Target, a putative thioesterase domain-containing protein from Gammaproteobacteria: MTDRSALCDELSATWHREIPIVVAMGVTVEAYDGRALSVRAPLQPNRNVHGTTFAGSLYSACVLTAWGAVWLALRERGLAGVIYASESTVQYRKAVDRDFVCRCAPDAEALRAGLDKLEASGRASFDLVSTIDNDDKRAVTFNGTYVVHAKPAP

Starting minibinder, 65 residues: MKNANGYTSEEMKAIIRKIFEENPDKRLSDLFYMAYPKVMKDAPLEGNLDFAEFAAERAEERAAQ

Predicted starting complex, target first:
């Protein structure tokens, strides 16, 4: 049985230990339902020269959220792997002028198929979308390809 | 010595610890926003490090259960 709240704590601890810039950004896990992950971050430490959110922080939050969704999916399935982004694009449609939430909701069938392939062949690729909305309108869309190489399960 | 938020490093850490202790089932984003305006906003790096430390302690405790 998987305790999703405990998994979110483990993800957060992994980020803080292994990716220290996450601590400075103030990113915290907000919600995880077994597939979709959301994180929240404060405006102030992520401000740009205009007083809105630095594009690099928006990109980083999107990268982390998609990475985290894969990491959690591995844990839900009892698998271990090395996850890295191989390529990505980002579109900035609106300024983000407040604390923000980033969400990644992997397609359920694509996620399952990727995990099956990882288990069967030791390598899989996941195409993921992270989004940030402001005032119920899309502000940022991130598309990333993540490659996972299997490790022995813990 | 007090930080810009009016607290010593030790006082700030104690406040953040108490938030974790009193709210053991709250999600991390809720805890962050309980602590942030009080002590962390005006000392973000130090406060963020303290928050991360307690979040890691909670992760260890939950993993041990």
């Amino acid at each position: 049985m998987t305790d999703r709240s405990a998994l979110c704590d483990e993800l957060s601890a992994t980020w803080h230990r292994e990716i220290p810039i996450v601590v400075a950004m103030g990113v915290t896990v907000e919600a995880y339902d077994g597939r979709a992950l959301s994180v929240r971050a404060p405006l102030q430490p992520n401000r740009n020269v205009h007083g809105t959110t630095f594009a690099g922080s928006l990109y980083s939050a999107c990268v982390l959220t998609a990475w985290g969704a894969v990491w959690l999916a591995l844990r839900e399935r009892g698998l271990a792997g090395v996850i890295y982004a191989s390529e990505s694009t980002v579109q900035y449609r609106k300024a983000v002028d407040r604390d923000f939430v980033c969400r990644c909701a992997p397609d359920a069938e694509a996620l399952r198929a990727g995990l099956d392939k990882l288990e069967a062949s030791g390598r899989a690729s996941f195409d993921l979308v992270s989004t940030i909305d402001n005032d119920d309108k899309r502000a940022v869309t991130f598309n990333g390809t993540y490659v996972v190489h299997a490790k022995p399960a813990p | 010595m007090k930080n810009a938020n009016g607290y010593t490093s030790e006082e700030m850490k104690a406040i953040i610890r108490k938030i974790f202790e009193e709210n053991p089932d709250k999600r991390l984003s809720d805890l962050f926003y309980m602590a942030y305006p009080k002590v962390m906003k005006d000392a973000p790096l130090e406060g963020n490090l303290d928050f991360a430390e307690f979040a890691a302690e909670r992760a260890e405790e939950r993993a041990a259960q």

The site comprised target helical segments around D9, H16 and V23, strands bearing T28, E30 and R40, and loops including P42 and Q44. The binder met it mainly through helices 2 and 3. All structures were predicted, and the effect of each replacement was judged from the computed interface rather than measured. Each variant was made from, and compared with, the best design so far, termed the reference.

## Variant 1: F51V+A63G

F51V+A63G ranked far lower than the starting design. In binder helix 3, F51 had rested against target T28, while A63 had grazed target E10. The variant could not be placed reliably, and the effects of the smaller side chain and the helix-weakening glycine could not be separated.

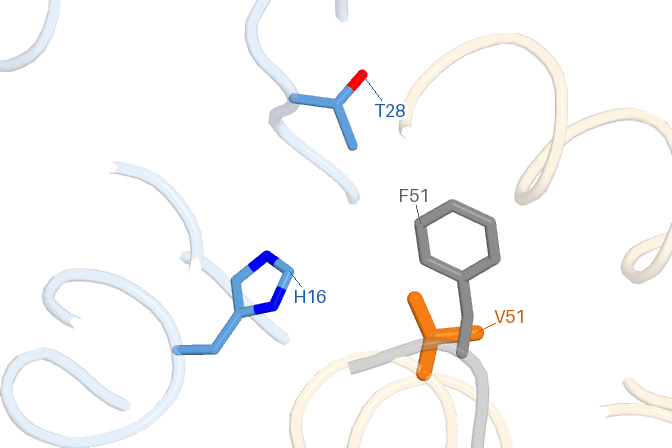
F51V is shown with the old side chain in gray, the new one in orange, and target H16 and T28 in blue. Only one of the repeated predictions is pictured each time, with dashes for its possible hydrogen bonds; some don't hold up in repeat predictions, and the text doesn't count them.

## Variant 2: F32Y

F32Y was predicted to improve binding greatly and became the reference. The helix 2 ring stayed against target T28 and P42 but left G26. Binder P44 gained contact with target P45, and binder Y33 lost target D99. Tyrosine's hydroxyl may suit this partly polar surface, although no new hydrogen bond appeared to explain the gain.

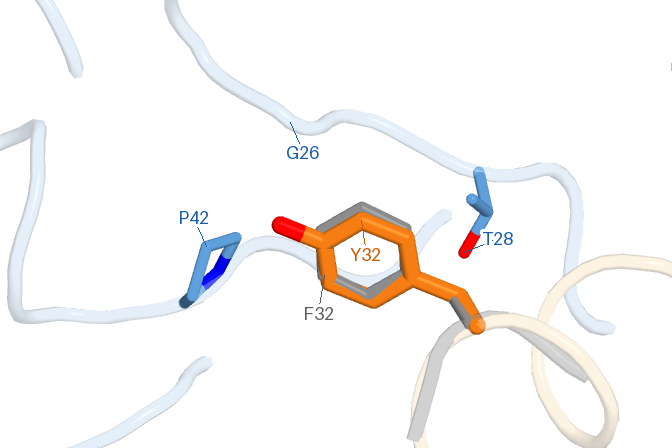
F32Y is shown with target G26, T28 and P42.

## Variant 3: A56W

With A56W, the modelled interaction became much weaker. Alanine in helix 3 had only brushed target A13, and the variant had no dependable placement. Tryptophan was probably too bulky for the space.

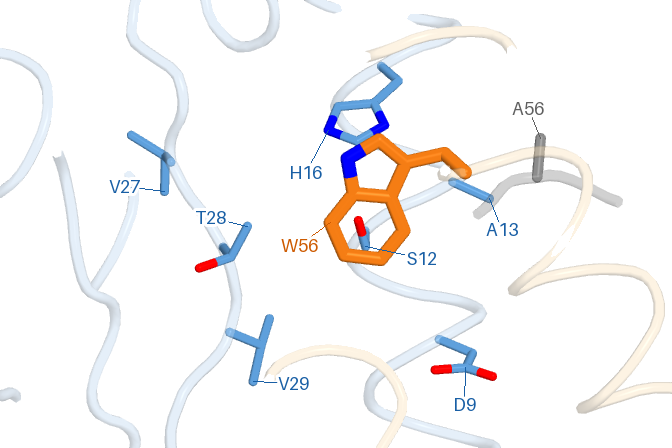
A56W is overlaid on the reference pose near target S12, A13, H16 and T28.

## Variant 4: Y33R

Y33R was predicted to impair binding severely. The helix 2 tyrosine had lain against target R40. No reliable complex emerged, plausibly because arginine removed the ring and brought like charges together.

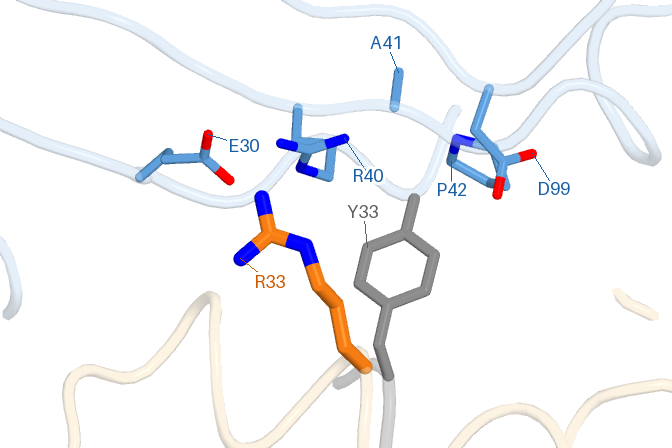
Y33R is overlaid on the reference pose near target E30, R40 and D99.

## Variant 5: L28W

L28W ranked far below the reference. This helix 2 leucine had lightly touched target D9, S12, T28 and V29. The variant's position was uncertain, but a large ring may not have fitted where target helix and strand meet.

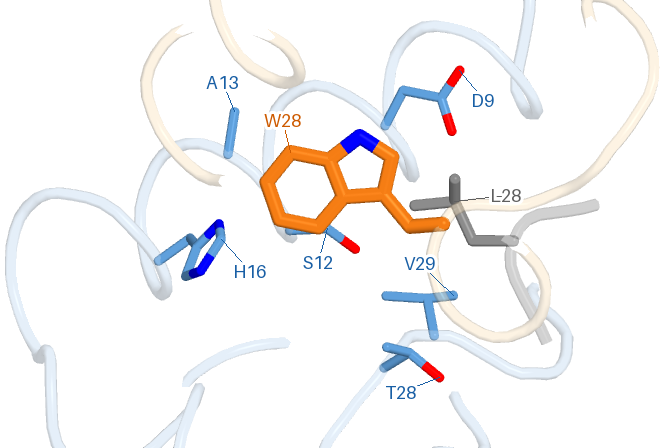
L28W is shown with target D9, S12, T28 and V29.

## Variant 6: Y32M

Y32M sharply weakened the modelled interaction. Tyrosine had covered target T28 and P42, whereas methionine gave no trustworthy arrangement. A flexible hydrophobic chain was apparently a poor substitute for a flat ring.

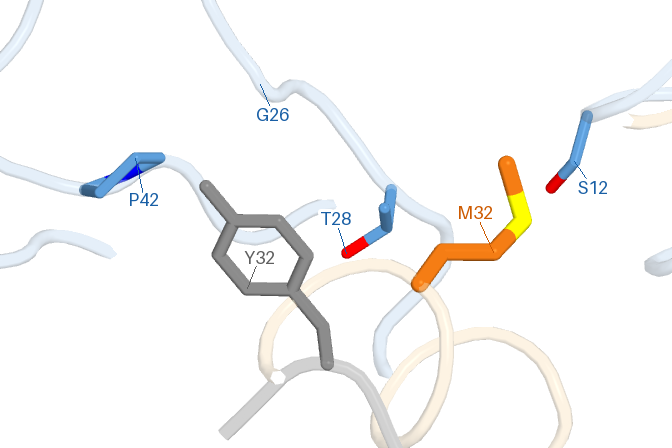
Y32M is shown with target G26, T28 and P42.

## Variant 7: K41Y

K41Y was predicted to diminish binding greatly. In helix 2, tyrosine packed against target Q44, which lysine had only skimmed. Binder Y32 gained target G26, while binder P44 lost target P45. These small shifts did not explain so large a decline.

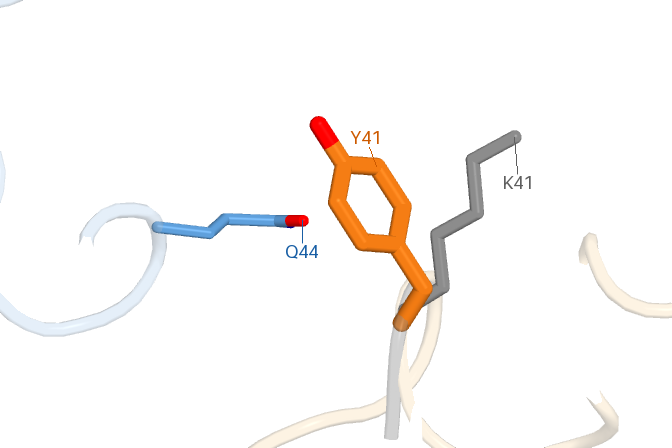
K41Y is shown with target Q44.

## Variant 8: L28Y+Y33R

L28Y+Y33R ranked far lower. It enlarged the leucine near target T28 and V29 and removed the ring from target R40, leaving the complex poorly defined. Y33R alone had already caused a steep drop, so the contribution of L28Y was unknown.

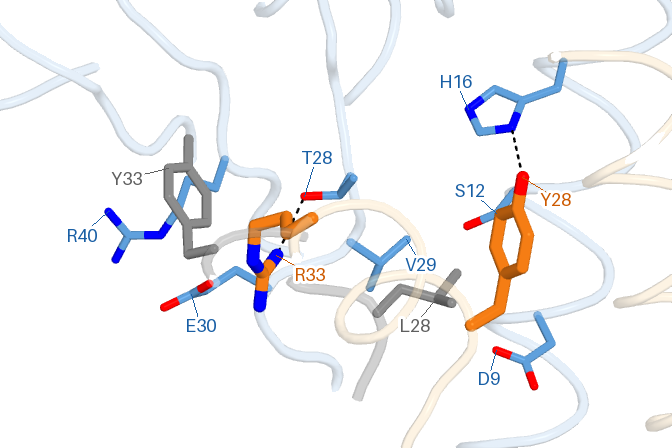
L28Y+Y33R is shown with target D9, T28, V29, E30 and R40.

## Variant 9: Y32R

Y32R made the modelled interaction much weaker. The ring against target T28 and P42 was gone, and no convincing placement was found. Together with Y32M, this suggested a need for an aromatic side chain.

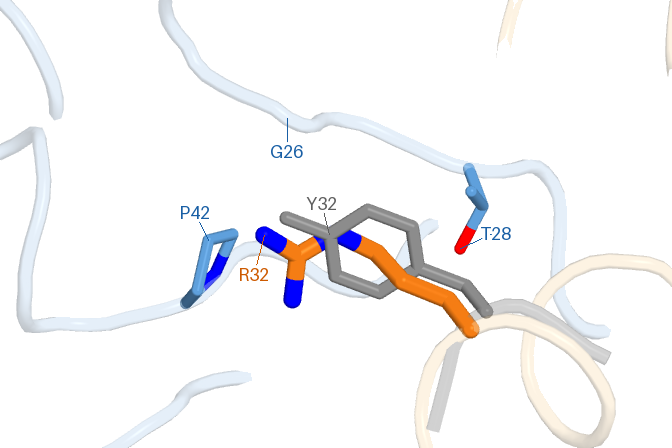
Y32R is shown with target G26, T28 and P42.

## Variant 10: Y32R+R58Y

Y32R+R58Y was predicted to impair binding severely. Besides the ring on target T28 and P42, it removed the helix 3 charge that had formed a salt bridge with target D9. The binder's orientation was unresolved, as with Y32R alone, so any cost of R58Y was masked.

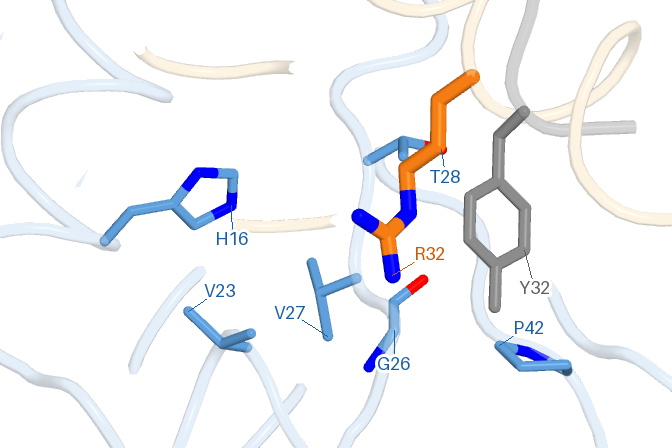
Y32R is overlaid on the reference pose near target G26, T28 and P42.

## Variant 11: A52M

A52M ranked lower than the reference. Methionine in helix 3 kept alanine's contacts with target H16 and V23 and also reached G26, but binder F51 lost target T28. The longer side chain may have disturbed its neighbor's fit.

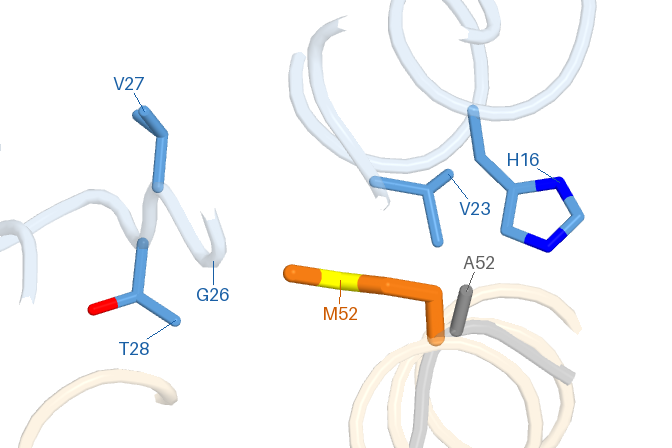
A52M is shown with target H16, V23, G26 and T28.

## Variant 12: A56P

For A56P, the modelled interaction was far weaker. Alanine had made only glancing contact with target A13, yet the variant could not be positioned reliably. Proline lacks a backbone amide hydrogen and probably distorted helix 3.

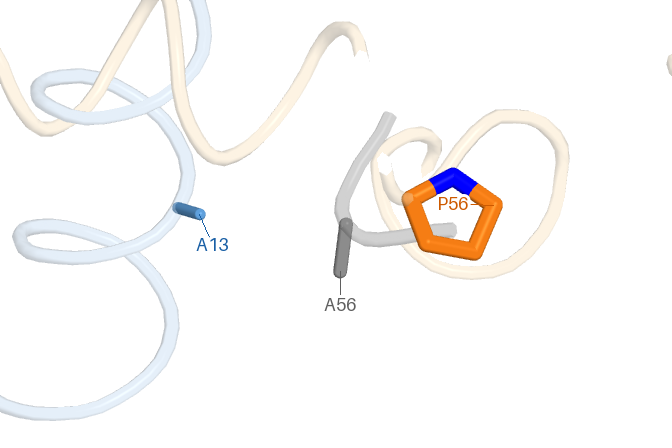
A56P is overlaid on the reference pose near target A13.

## Variant 13: F51Y

F51Y was predicted to diminish binding sharply. The ring kept target T28 and added H16, and binder L28 gained target D9. However, binder R27 and S29 stopped packing against target E30, and S29 lost its backbone hydrogen bond to target V29. Accommodating the hydroxyl may have shifted the binder away from this strand.

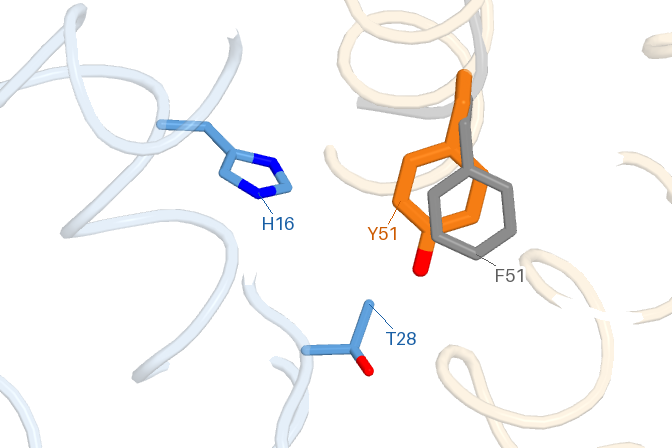
F51Y is shown with target H16 and T28.

## Variant 14: R27M+F54I

R27M+F54I ranked higher and joined Y32 in the new reference. Binder loop residue R27 had lain against target E30 and hydrogen-bonded to its backbone; methionine instead met target C8, a suitably nonpolar partner. Position 54 in helix 3 had no persistent target contact before or after. Binder L28 settled against target T28 as binder F51 left it, and binder P44 lost target P45. Neither replacement was tested alone, so neither could be credited.

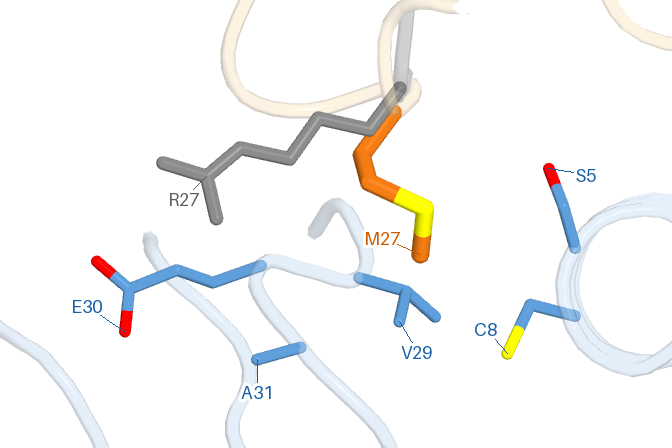
R27M is shown with target C8, V29 and E30.

## Variant 15: A56D

A56D was predicted to boost binding and was carried forward. In the reference, alanine had no lasting target contact, whereas aspartate packed against target A13 and H16 and hydrogen-bonded to H16. A short acceptor apparently reached the histidine without tryptophan's bulk or proline's backbone strain.

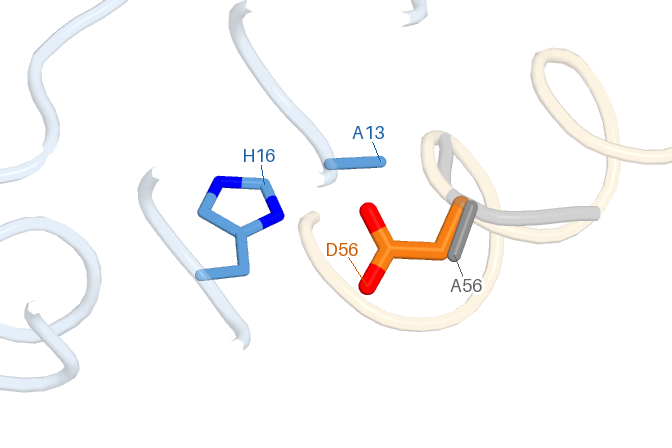
A56D is shown with target A13 and H16.

## Variant 16: L45W

L45W left the modelled interaction essentially unchanged and was not retained. Tryptophan in helix 3 preserved leucine's contact with target A24 and added target P45. The position seemed to tolerate bulk without benefiting from it.

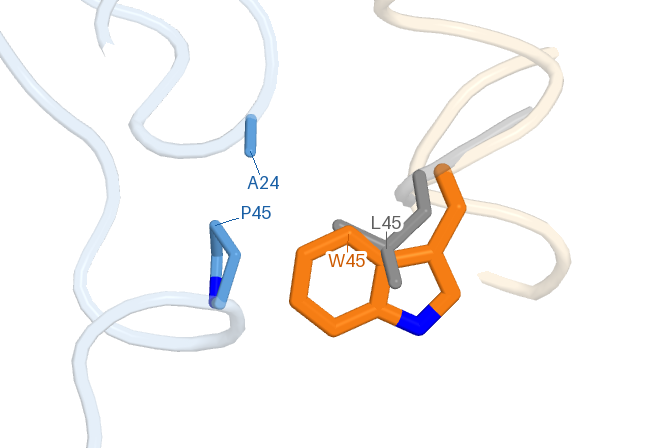
L45W is shown with target A24 and P45.

## Final design

The best design was variant 15, carrying R27M+F32Y+F54I+A56D. It ranked far higher than the start, and its interface was predicted with confidence.

Final sequence: MKNANGYTSEEMKAIIRKIFEENPDKMLSDLYYMAYPKVMKDAPLEGNLDFAEIADERAEERAAQ

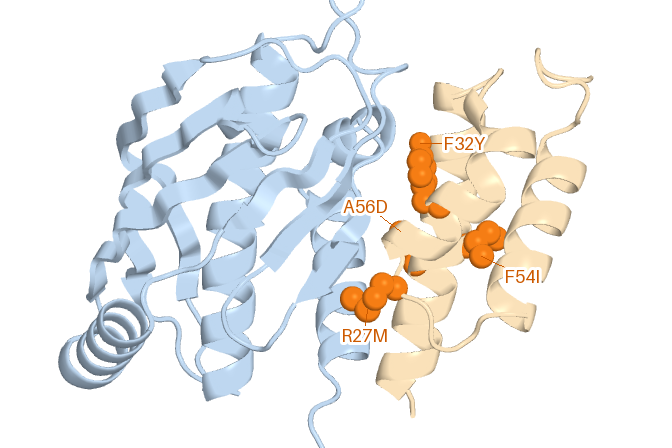
The final complex is shown with the target in pale blue, the binder in pale orange, and side chains differing from the start as orange spheres.

## What the predictions favored

In binder helix 2, the predictions favored aromatic rings: tyrosine at 32 against target T28 and P42, and at 33 against target R40 and D99. In helix 3, they favored a small residue at 52 against target H16 and V23, and aspartate at 56 to hydrogen-bond with H16. Methionine at 27, beside target C8, was supported only jointly with isoleucine at 54.

Polar contacts completed the interface, although none was probed by a single replacement. Binder S29 hydrogen-bonded to the backbone of target V29, binder N48 to that of target V23 and A24, and binder Y36 to target Q44. Binder R58 and R62 both formed salt bridges with target D9.

On the binder, the predictions disfavored tryptophan at 28 or 56, proline at 56, methionine at 32 or 52, arginine at 32 or 33, and tyrosine at 41 or 51. Extra contact from a larger side chain was no guarantee of a higher rank. Overall, they favored keeping the helix 2 rings and matching small or short polar side chains to the surface around target H16.